A binder for this site on a helix-turn-helix transcriptional regulator from Endozoicomonas atrinae faces a mixed chemical problem. A strand offers backbone hydrogen bonds, while the nearby helices set greasy side chains among charges of both signs. Covering the nonpolar patches means also finding partners for the polar groups between them.

The target sequence: MITVKGNKYELDCLQVTPRQAEFIILLAEGHSQRQIAAMNGVSYQAVTARLSVVKEKLQANNAVEIVAICFAEGWMRKIQEETHG

The starting nanobody: EVQLVESGGGLVQPGGSLRLSCAASGFTFSFYRMAWFRQAPGKEREGVSGINIGTDILYYADSVKGRFTISSDNAKNTVYLQMNSLRPEDTAVYYCARVYNNRFPLSDNEDILYWGKGTLVTVSS

In silico complex, binder last:
């Protein structure tokens, strides 16, 4: 099992691939699909196609529900340490 | 020419720590994915940890989660692997790798664009 860690959230790859988890974390952190494409150096279509595979796998109706399912299943969680300056 | 040079390997006692470095040169792209792999004697090479420089997303294999930390210094074009609470099972040659931009950093070897020469880590009493 691989754990993917962003800035705010981490996700255990139990039912999704680590590549899919990267996009799910970026969505959960408030990035649009176009921003995700730019951040990864890929086309918008590549992002939407990969998320469509996740929607089918998780039986999700949209990207928001993907994120909700990941939290509800306990695969995703907030990173515990925060620093205030 | 693309070069990946690992350093920081050595002999350490169980429970000890090491920090590996991977100095990268010859890259012309702004976004890239880097990973650490390891190969123990008689075993296949396996992914340990990875980083997407463009997003700061980090990847850890379950076997090292909580013990190893990947990081980067983008100004120095260098990726680090801090290895804590080392076990004899961590004994391996550790390779730095550049992953294809559209590939998963800890996938199999076919997704790797460039490999370093490796640095030996031995965990033994």
């Amino acid at each position: 099992m691989i754990t993917v860690k962003g800035n705010k959230y981490e996700l255990d790859c139990l039912q999704v691939t680590p590549r899919q988890a990267e996009f799910i974390i970026l969505l959960a952190e408030g990035h649009s699909q176009r921003q995700i494409a730019a951040m990864n150096g890929v086309s918008y279509q590549a992002v939407t196609a990969r998320l469509s595979v996740v929607k089918e796998k998780l039986q999700a109706n949209n990207a928001v529900e993907i994120v909700a399912i990941c939290f509800a299943e306990g695969w995703m969680r907030k990173i515990q340490e925060e620093t205030h300056g | 020419e693309v070069q990946l040079v690992e350093s920081g390997g050595g002999l350490v006692q169980p429970g000890g720590s090491l920090r590996l470095s991977c100095a990268a040169s010859g890259f012309t792209f702004s976004f890239y994915r880097m990973a650490w792999f390891r190969q123990a004697p008689g075993k296949e090479r396996e992914g340990v940890s990875g980083i997407n420089i463009g997003t700061d997303i980090l990847y850890y294999a379950d076997s090292v989660k909580g013990r190893f930390t990947i990081s980067s210094d983008n100004a120095k074009n260098t990726v680090y692997l801090q290895m804590n609470s080392l076990r004899p099972e961590d004994t391996a040659v550790y390779y730095c790798a550049r992953v294809y931009n559209n590939r998963f950093p800890l996938s199999d070897n076919e997704d790797i664009l460039y490999w370093g020469k490796g640095t030996l880590v031995t965990v033994s009493s």

All structures and outcomes here come from computation, not measurement. Residues are numbered sequentially along each chain, with no antibody numbering scheme. Mutations are always in the binder, and each design is built on and compared with the reference, the best design so far.

Q: Relative to the starting reference, is G54E predicted to be a tighter or a looser binder?

A: Looser. G54 in CDR2 only grazes target M39, and with glutamate there is no reliable pose. A charged side chain may fit poorly beside methionine, or the loop may need glycine's flexibility.

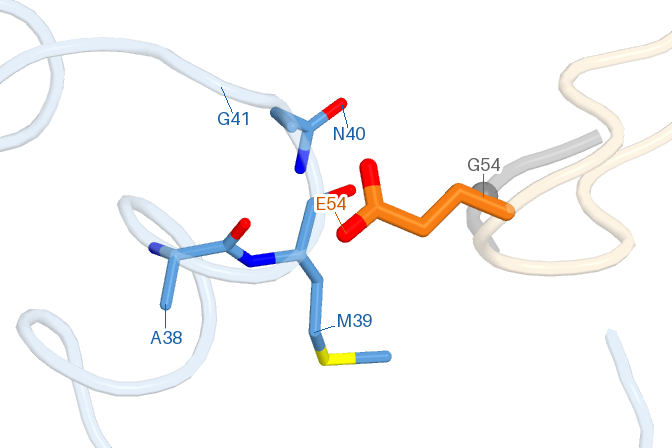
G54E overlaid on the reference pose near target A38, M39, N40 and G41, with the old side chain gray, the new one orange and target residues blue. Throughout, dashed lines are the polar contacts of just the one model drawn; the text follows the consensus of the predictions, so the two can differ.

Q: What is the predicted effect of R33T/D56E/I57E on binding?

A: Negative. In the reference, R33 in CDR1 forms a salt bridge with target E22 and a hydrogen bond to target N40. In CDR2, I57 rests against target E22 and L26, while D56 skims target K5 and N7. The variant has no dependable pose. Removing a positive partner of that glutamate while adding an acid nearby is a plausible cause.

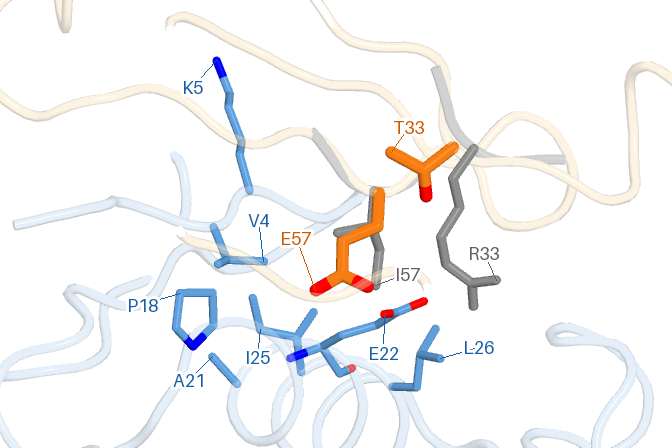
I57E and R33T overlaid on the reference pose near target P18, E22, I25 and L26.

Q: True or false: I57K/L58W/F104M is expected to boost affinity.

A: False; predicted affinity goes down. The mutations alter I57's nonpolar contact with target L26, the CDR2 residue whose backbone pairs with target K5, and the CDR3 ring lying on target I2 and P18. No trustworthy pose emerges, so the blame cannot be divided.

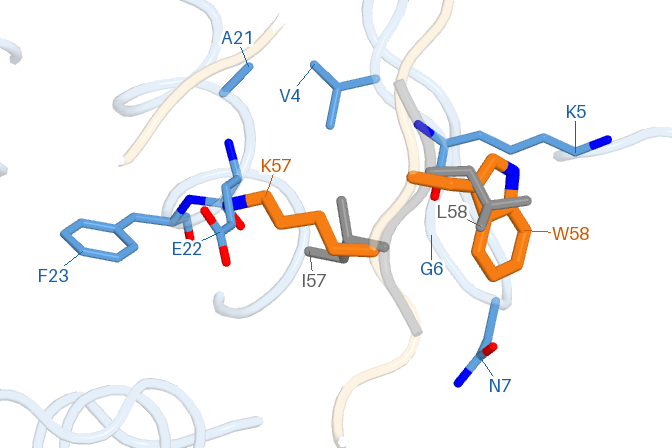
I57K and L58W overlaid on the reference pose near target V4, K5, G6 and E22.

Q: Does F104E make a better or a worse binder in the model?

A: A far better one, and it becomes the reference. Position 104 gives up target I2 and P18 to lie against target T17 and R19, hydrogen bonding to T17 and the backbone of R19. Binder N101 gains a backbone hydrogen bond to target R19, though binder Y59 leaves target I2. The carboxylate probably suits the start of this helix, where backbone NH groups need acceptors.

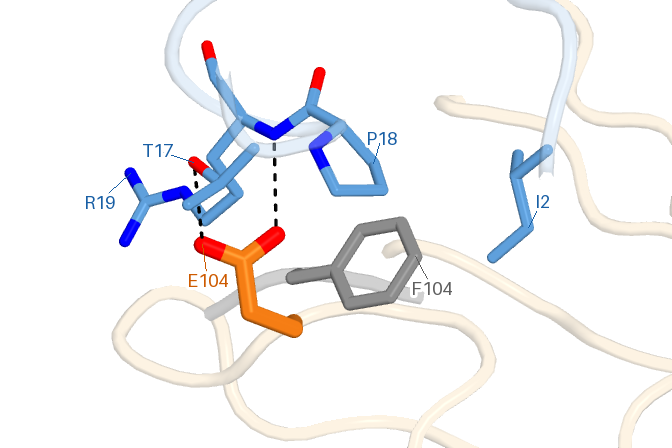
F104E with target I2, T17, P18 and R19.

Q: Would ordering D56N/N102D give me a better predicted binder than I have now?

A: Yes, and both mutations carry forward. In CDR3, N102 only brushes target R19, whereas D102 makes a backbone hydrogen bond to it. Position 56 stays marginal near target K5, and binder T55 gains contact with target L26. Negative charge near the arginine may help, but neither mutation is tested alone.

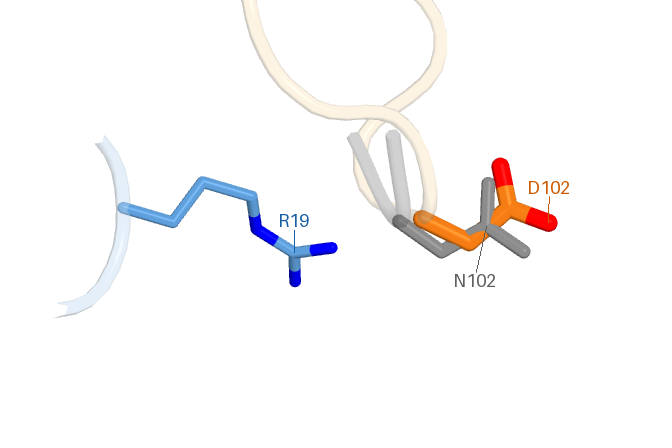
N102D beside target R19.

Q: Briefly: D102V and predicted binding?

A: Impairs it. Valine loses the backbone hydrogen bond to target R19, while binder T55 slips off target L26 and binder E104 packs less against target T17. Because the lost bond involves backbone, the side chain may act by shaping the loop.

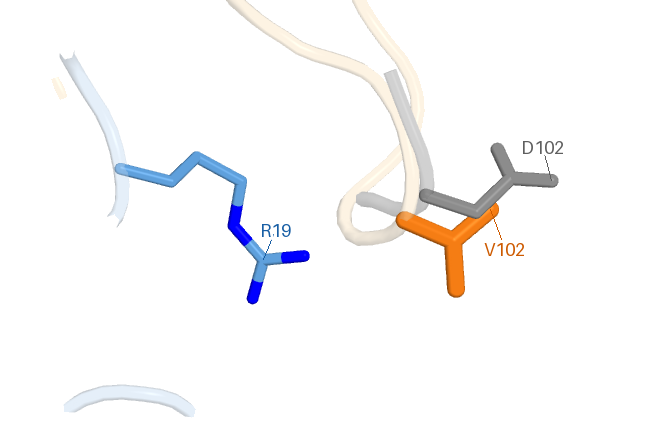
D102V beside target R19.

Q: Is L106I modelled as tighter or looser than the reference?

A: Looser. Both isomers contact target I2 from CDR3, but binder F31 loses target G41 and binder T55 loses target L26. Branching closer to the backbone may shift how the whole binder sits.

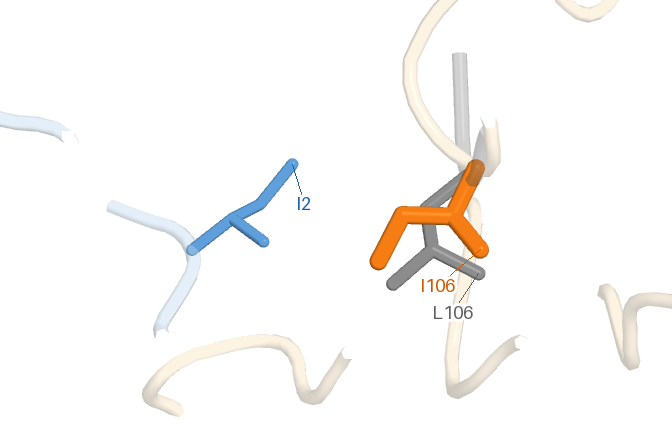
L106I beside target I2.

Q: What is the computed effect of F31Y/N52L/E104Y on binding?

A: Strongly negative, with no credible pose. In the reference, F31 in CDR1 covers target G41, N52 in CDR2 hydrogen bonds to target E22 and N40, and E104 bonds to target T17 and R19. Leucine cannot make side-chain hydrogen bonds and tyrosine is a poor mimic of a carboxylate, so two polar anchors probably fail together.

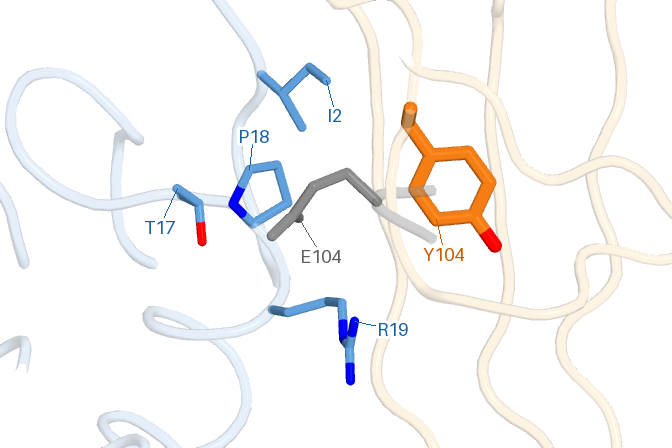
E104Y overlaid on the reference pose near target I2, T17, P18 and R19.

Q: True or false: F31L/D102Y should raise affinity in the model.

A: False; predicted affinity falls. Y102 keeps the backbone hydrogen bond to target R19, but L31 has no lasting contact where phenylalanine met target G41. Binder R33 also loses its bond to target N40. A flat ring may suit the exposed backbone at glycine, though the loss of aspartate could matter too.

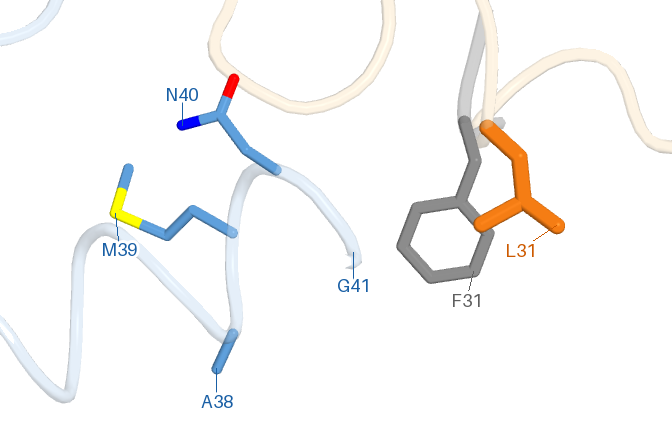
F31L with target A38, M39, N40 and G41.

Q: Could you assess whether P105D/L106P makes a better or a worse predicted binder?

A: A much worse one. These CDR3 residues leave target R19 and I2, respectively, and both settle on target P18. Binder E104 now bonds to target R19 through its own backbone instead of its side chain, and binder F31 and R33 lose target G41 and N40. Moving the proline probably reshapes the loop.

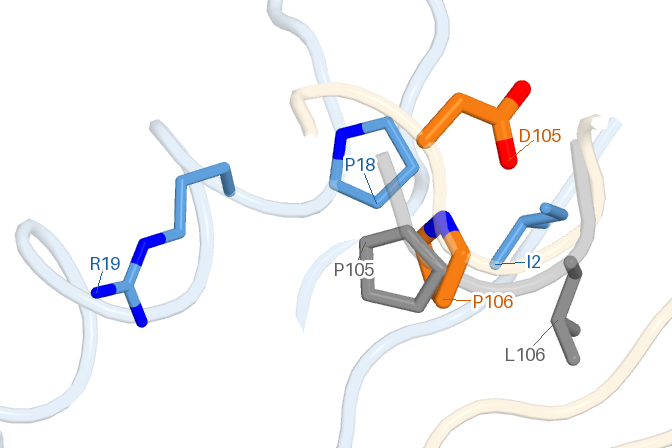
P105D and L106P with target I2, P18 and R19.

Q: Is T55S/I57V/D102E worth ordering as an improvement?

A: No, it is predicted to bind worse. The smaller CDR2 residues keep their partners, target L26 and M39 for S55 and target E22 and L26 for V57. E102 loses the bond to target R19 and merely grazes target V42, while binder F31 leaves target G41. Keeping the charge at 102 does not preserve that bond here, although any of the mutations could contribute.

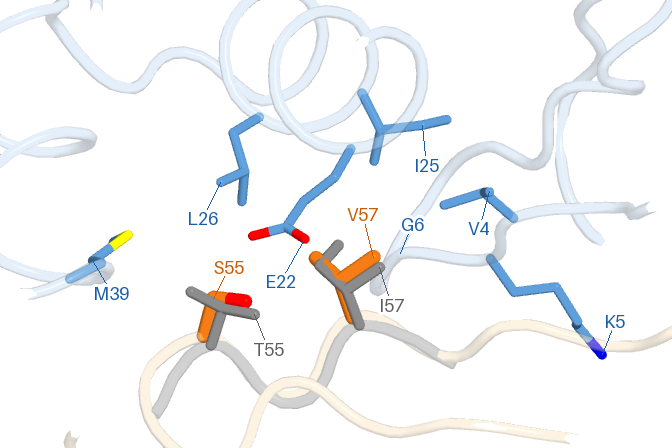
I57V and T55S with target E22, I25, L26 and M39.

Q: In brief, what does E104Y alone do to computed binding?

A: Impairs it greatly. Tyrosine lies on target P18, as phenylalanine once did, giving up the hydrogen bonds to target T17 and R19. Binder N101 loses its bond to target R19, and binder F31 leaves target G41. This supports the inference that a compact acceptor matters more here than aromatic surface.

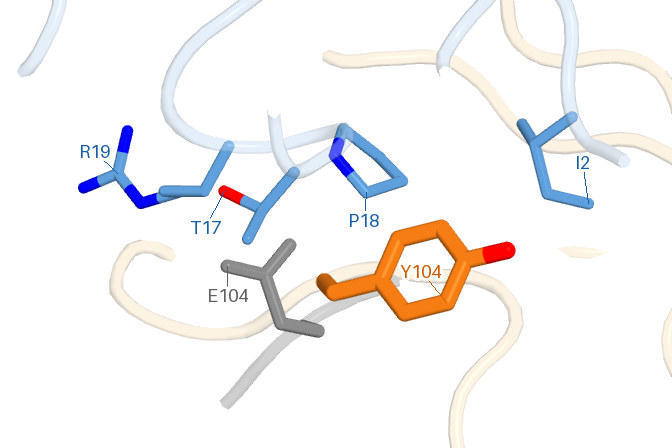
E104Y with target I2, T17, P18 and R19.

Q: Tighter or looser: how is G54V/R103Y/L106V predicted to bind?

A: Far looser. V54 now presses on target M39, but in CDR3, Y103 loses a faint contact with target R19 and V106 no longer holds target I2. Hydrogen bonds from binder R33 to target N40 and binder N101 to target R19 also vanish. The new nonpolar contact apparently cannot offset these losses.

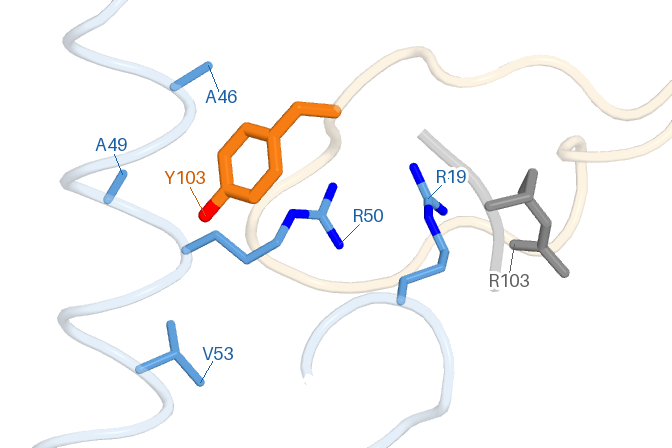
R103Y, with the reference binder overlaid on the new pose, near target R19, A46, A49 and R50.

Q: What effect is R103E expected to have on binding?

A: Negative. An acid near target R19 might look attractive, but both side chains at 103 hardly reach it. The contacts do not explain the decline.

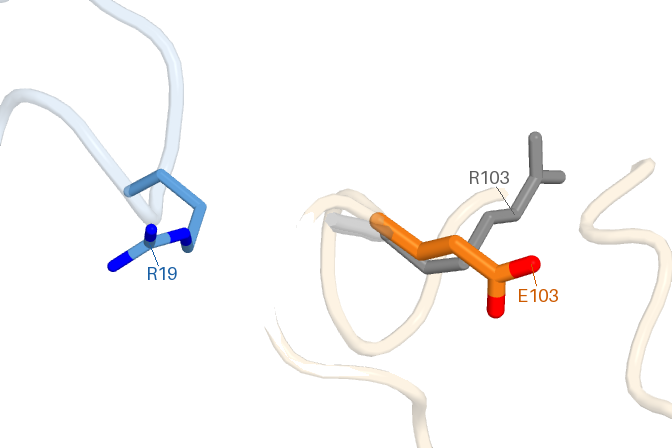
R103E beside target R19.

Q: True or false: T55V/Y59R would increase predicted affinity.

A: False; it drops sharply. In CDR2, V55 keeps target M39 but loses target L26. Y59 lies on target V4 and P18 and hydrogen bonds to target E22. Arginine makes a salt bridge to that glutamate, but abandons target V4 and brings positive charge near target R19. Binder D102 gains a salt bridge too, with target R19, while binder R33 and N101 lose hydrogen bonds. Extra ion pairs seem a poor trade for the original fit.

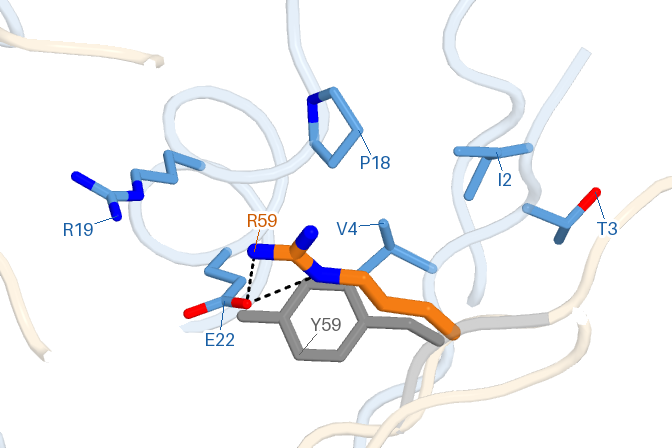
Y59R with target V4, P18, R19 and E22.

Q: Does L58T/Y100R/D108G yield a better or a worse binder in the model?

A: A better one, and it becomes the reference. T58 keeps the backbone pairing with target K5, and CDR3 positions 100 and 108 have no persistent target contact before or after. Binder R103 gains a backbone hydrogen bond to target R19, while binder T55 leaves target L26. Threonine's preference for strands or a change in CDR3 shape could be responsible; the mutations are not separated.

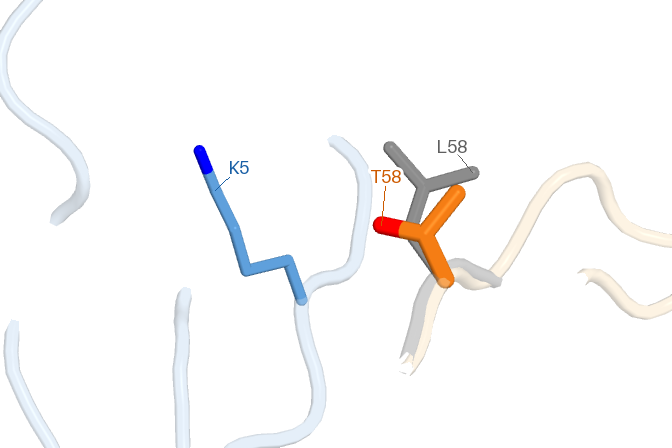
L58T beside target K5.

Q: Would ordering Y59D get me a better predicted binder?

A: No, a far worse one. Aspartate still touches target V4 but loses target P18, and replaces the hydrogen bond to target E22 with a likely repulsion between acids. Binder F31 also loses target M39, N40 and G41, suggesting that the disturbance spreads.

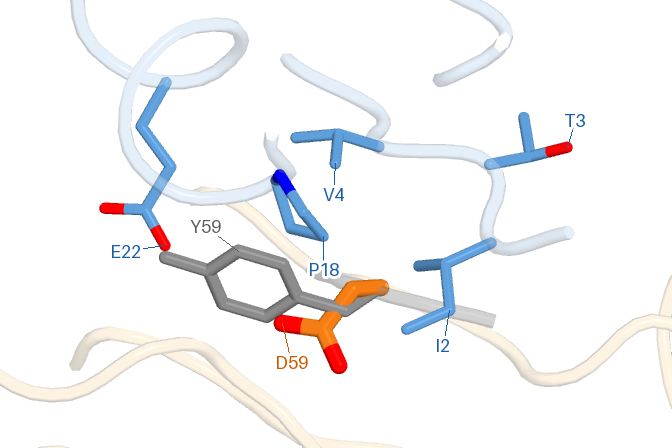
Y59D with target V4, P18 and E22.

Q: Briefly: T58A and modelled binding?

A: Impairs it. The backbone pairing with target K5 survives, so the contacts offer no explanation. Alanine favors strands less than threonine does and may leave this segment less well prepared to pair.

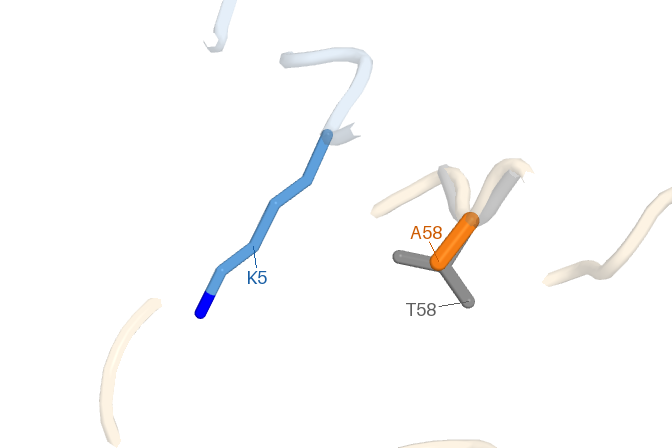
T58A beside target K5.

Q: Against the reference, is F31E/R33Y/Y59V predicted to be tighter or looser?

A: Looser. E31 gives up target M39, N40 and G41. Y33 lies against target R19 and E22 and hydrogen bonds to the glutamate, but lacks arginine's salt bridge and its bond to target N40. V59 keeps only target V4. The tyrosine at 33 probably recovers only part of what is lost.

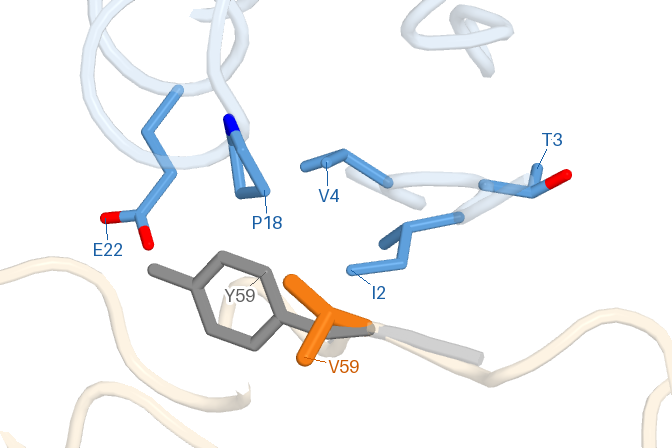
Y59V with target V4, P18 and E22.

The best design overall carries D56N/L58T/Y100R/N102D/F104E/D108G. It has a confidently modelled interface and is predicted to bind far better than the start.

Its sequence: EVQLVESGGGLVQPGGSLRLSCAASGFTFSFYRMAWFRQAPGKEREGVSGINIGTNITYYADSVKGRFTISSDNAKNTVYLQMNSLRPEDTAVYYCARVRNDREPLSGNEDILYWGKGTLVTVSS

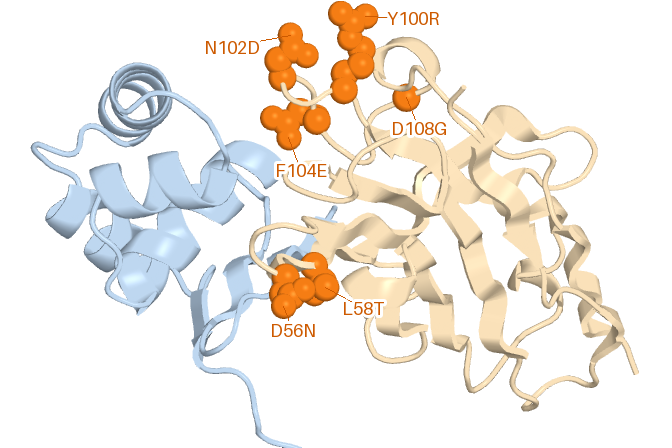
The whole final complex, with the target pale blue, the binder pale orange and side chains that differ from the start as orange spheres.

The predictions favor a binder that pairs with the target's strand and supplies well-placed polar partners to its helices. The backbones of binder T58, Y60 and D62 meet target K5, T3 and M1, while framework K65 bonds to target T3 and D12. Threonine is preferred to alanine at 58.

Target E22 is held by binder R33, N52 and Y59, with R33 and N52 also reaching target N40. Tyrosine suits 59, apparently because it both donates a hydrogen bond and covers target V4 and P18. The clearest gain is glutamate at 104, accepting hydrogen bonds from target T17 and the backbone of R19. Around it, the favored CDR3 has aspartate at 102, arginine at 103, proline at 105 and leucine at 106, the last against target I2. Binder F31, T55 and I57 supply packing against target L26 and the stretch from M39 to G41.

The predictions disfavor aromatics at 104, acids at 54, 59 or 103, valine at 102 and isoleucine at 106. Replacing F31, R33, N52 or I57 also looks risky, though those changes come only in combinations. An added salt bridge or nonpolar contact is no assurance of better predicted binding when the existing hydrogen bonds give way.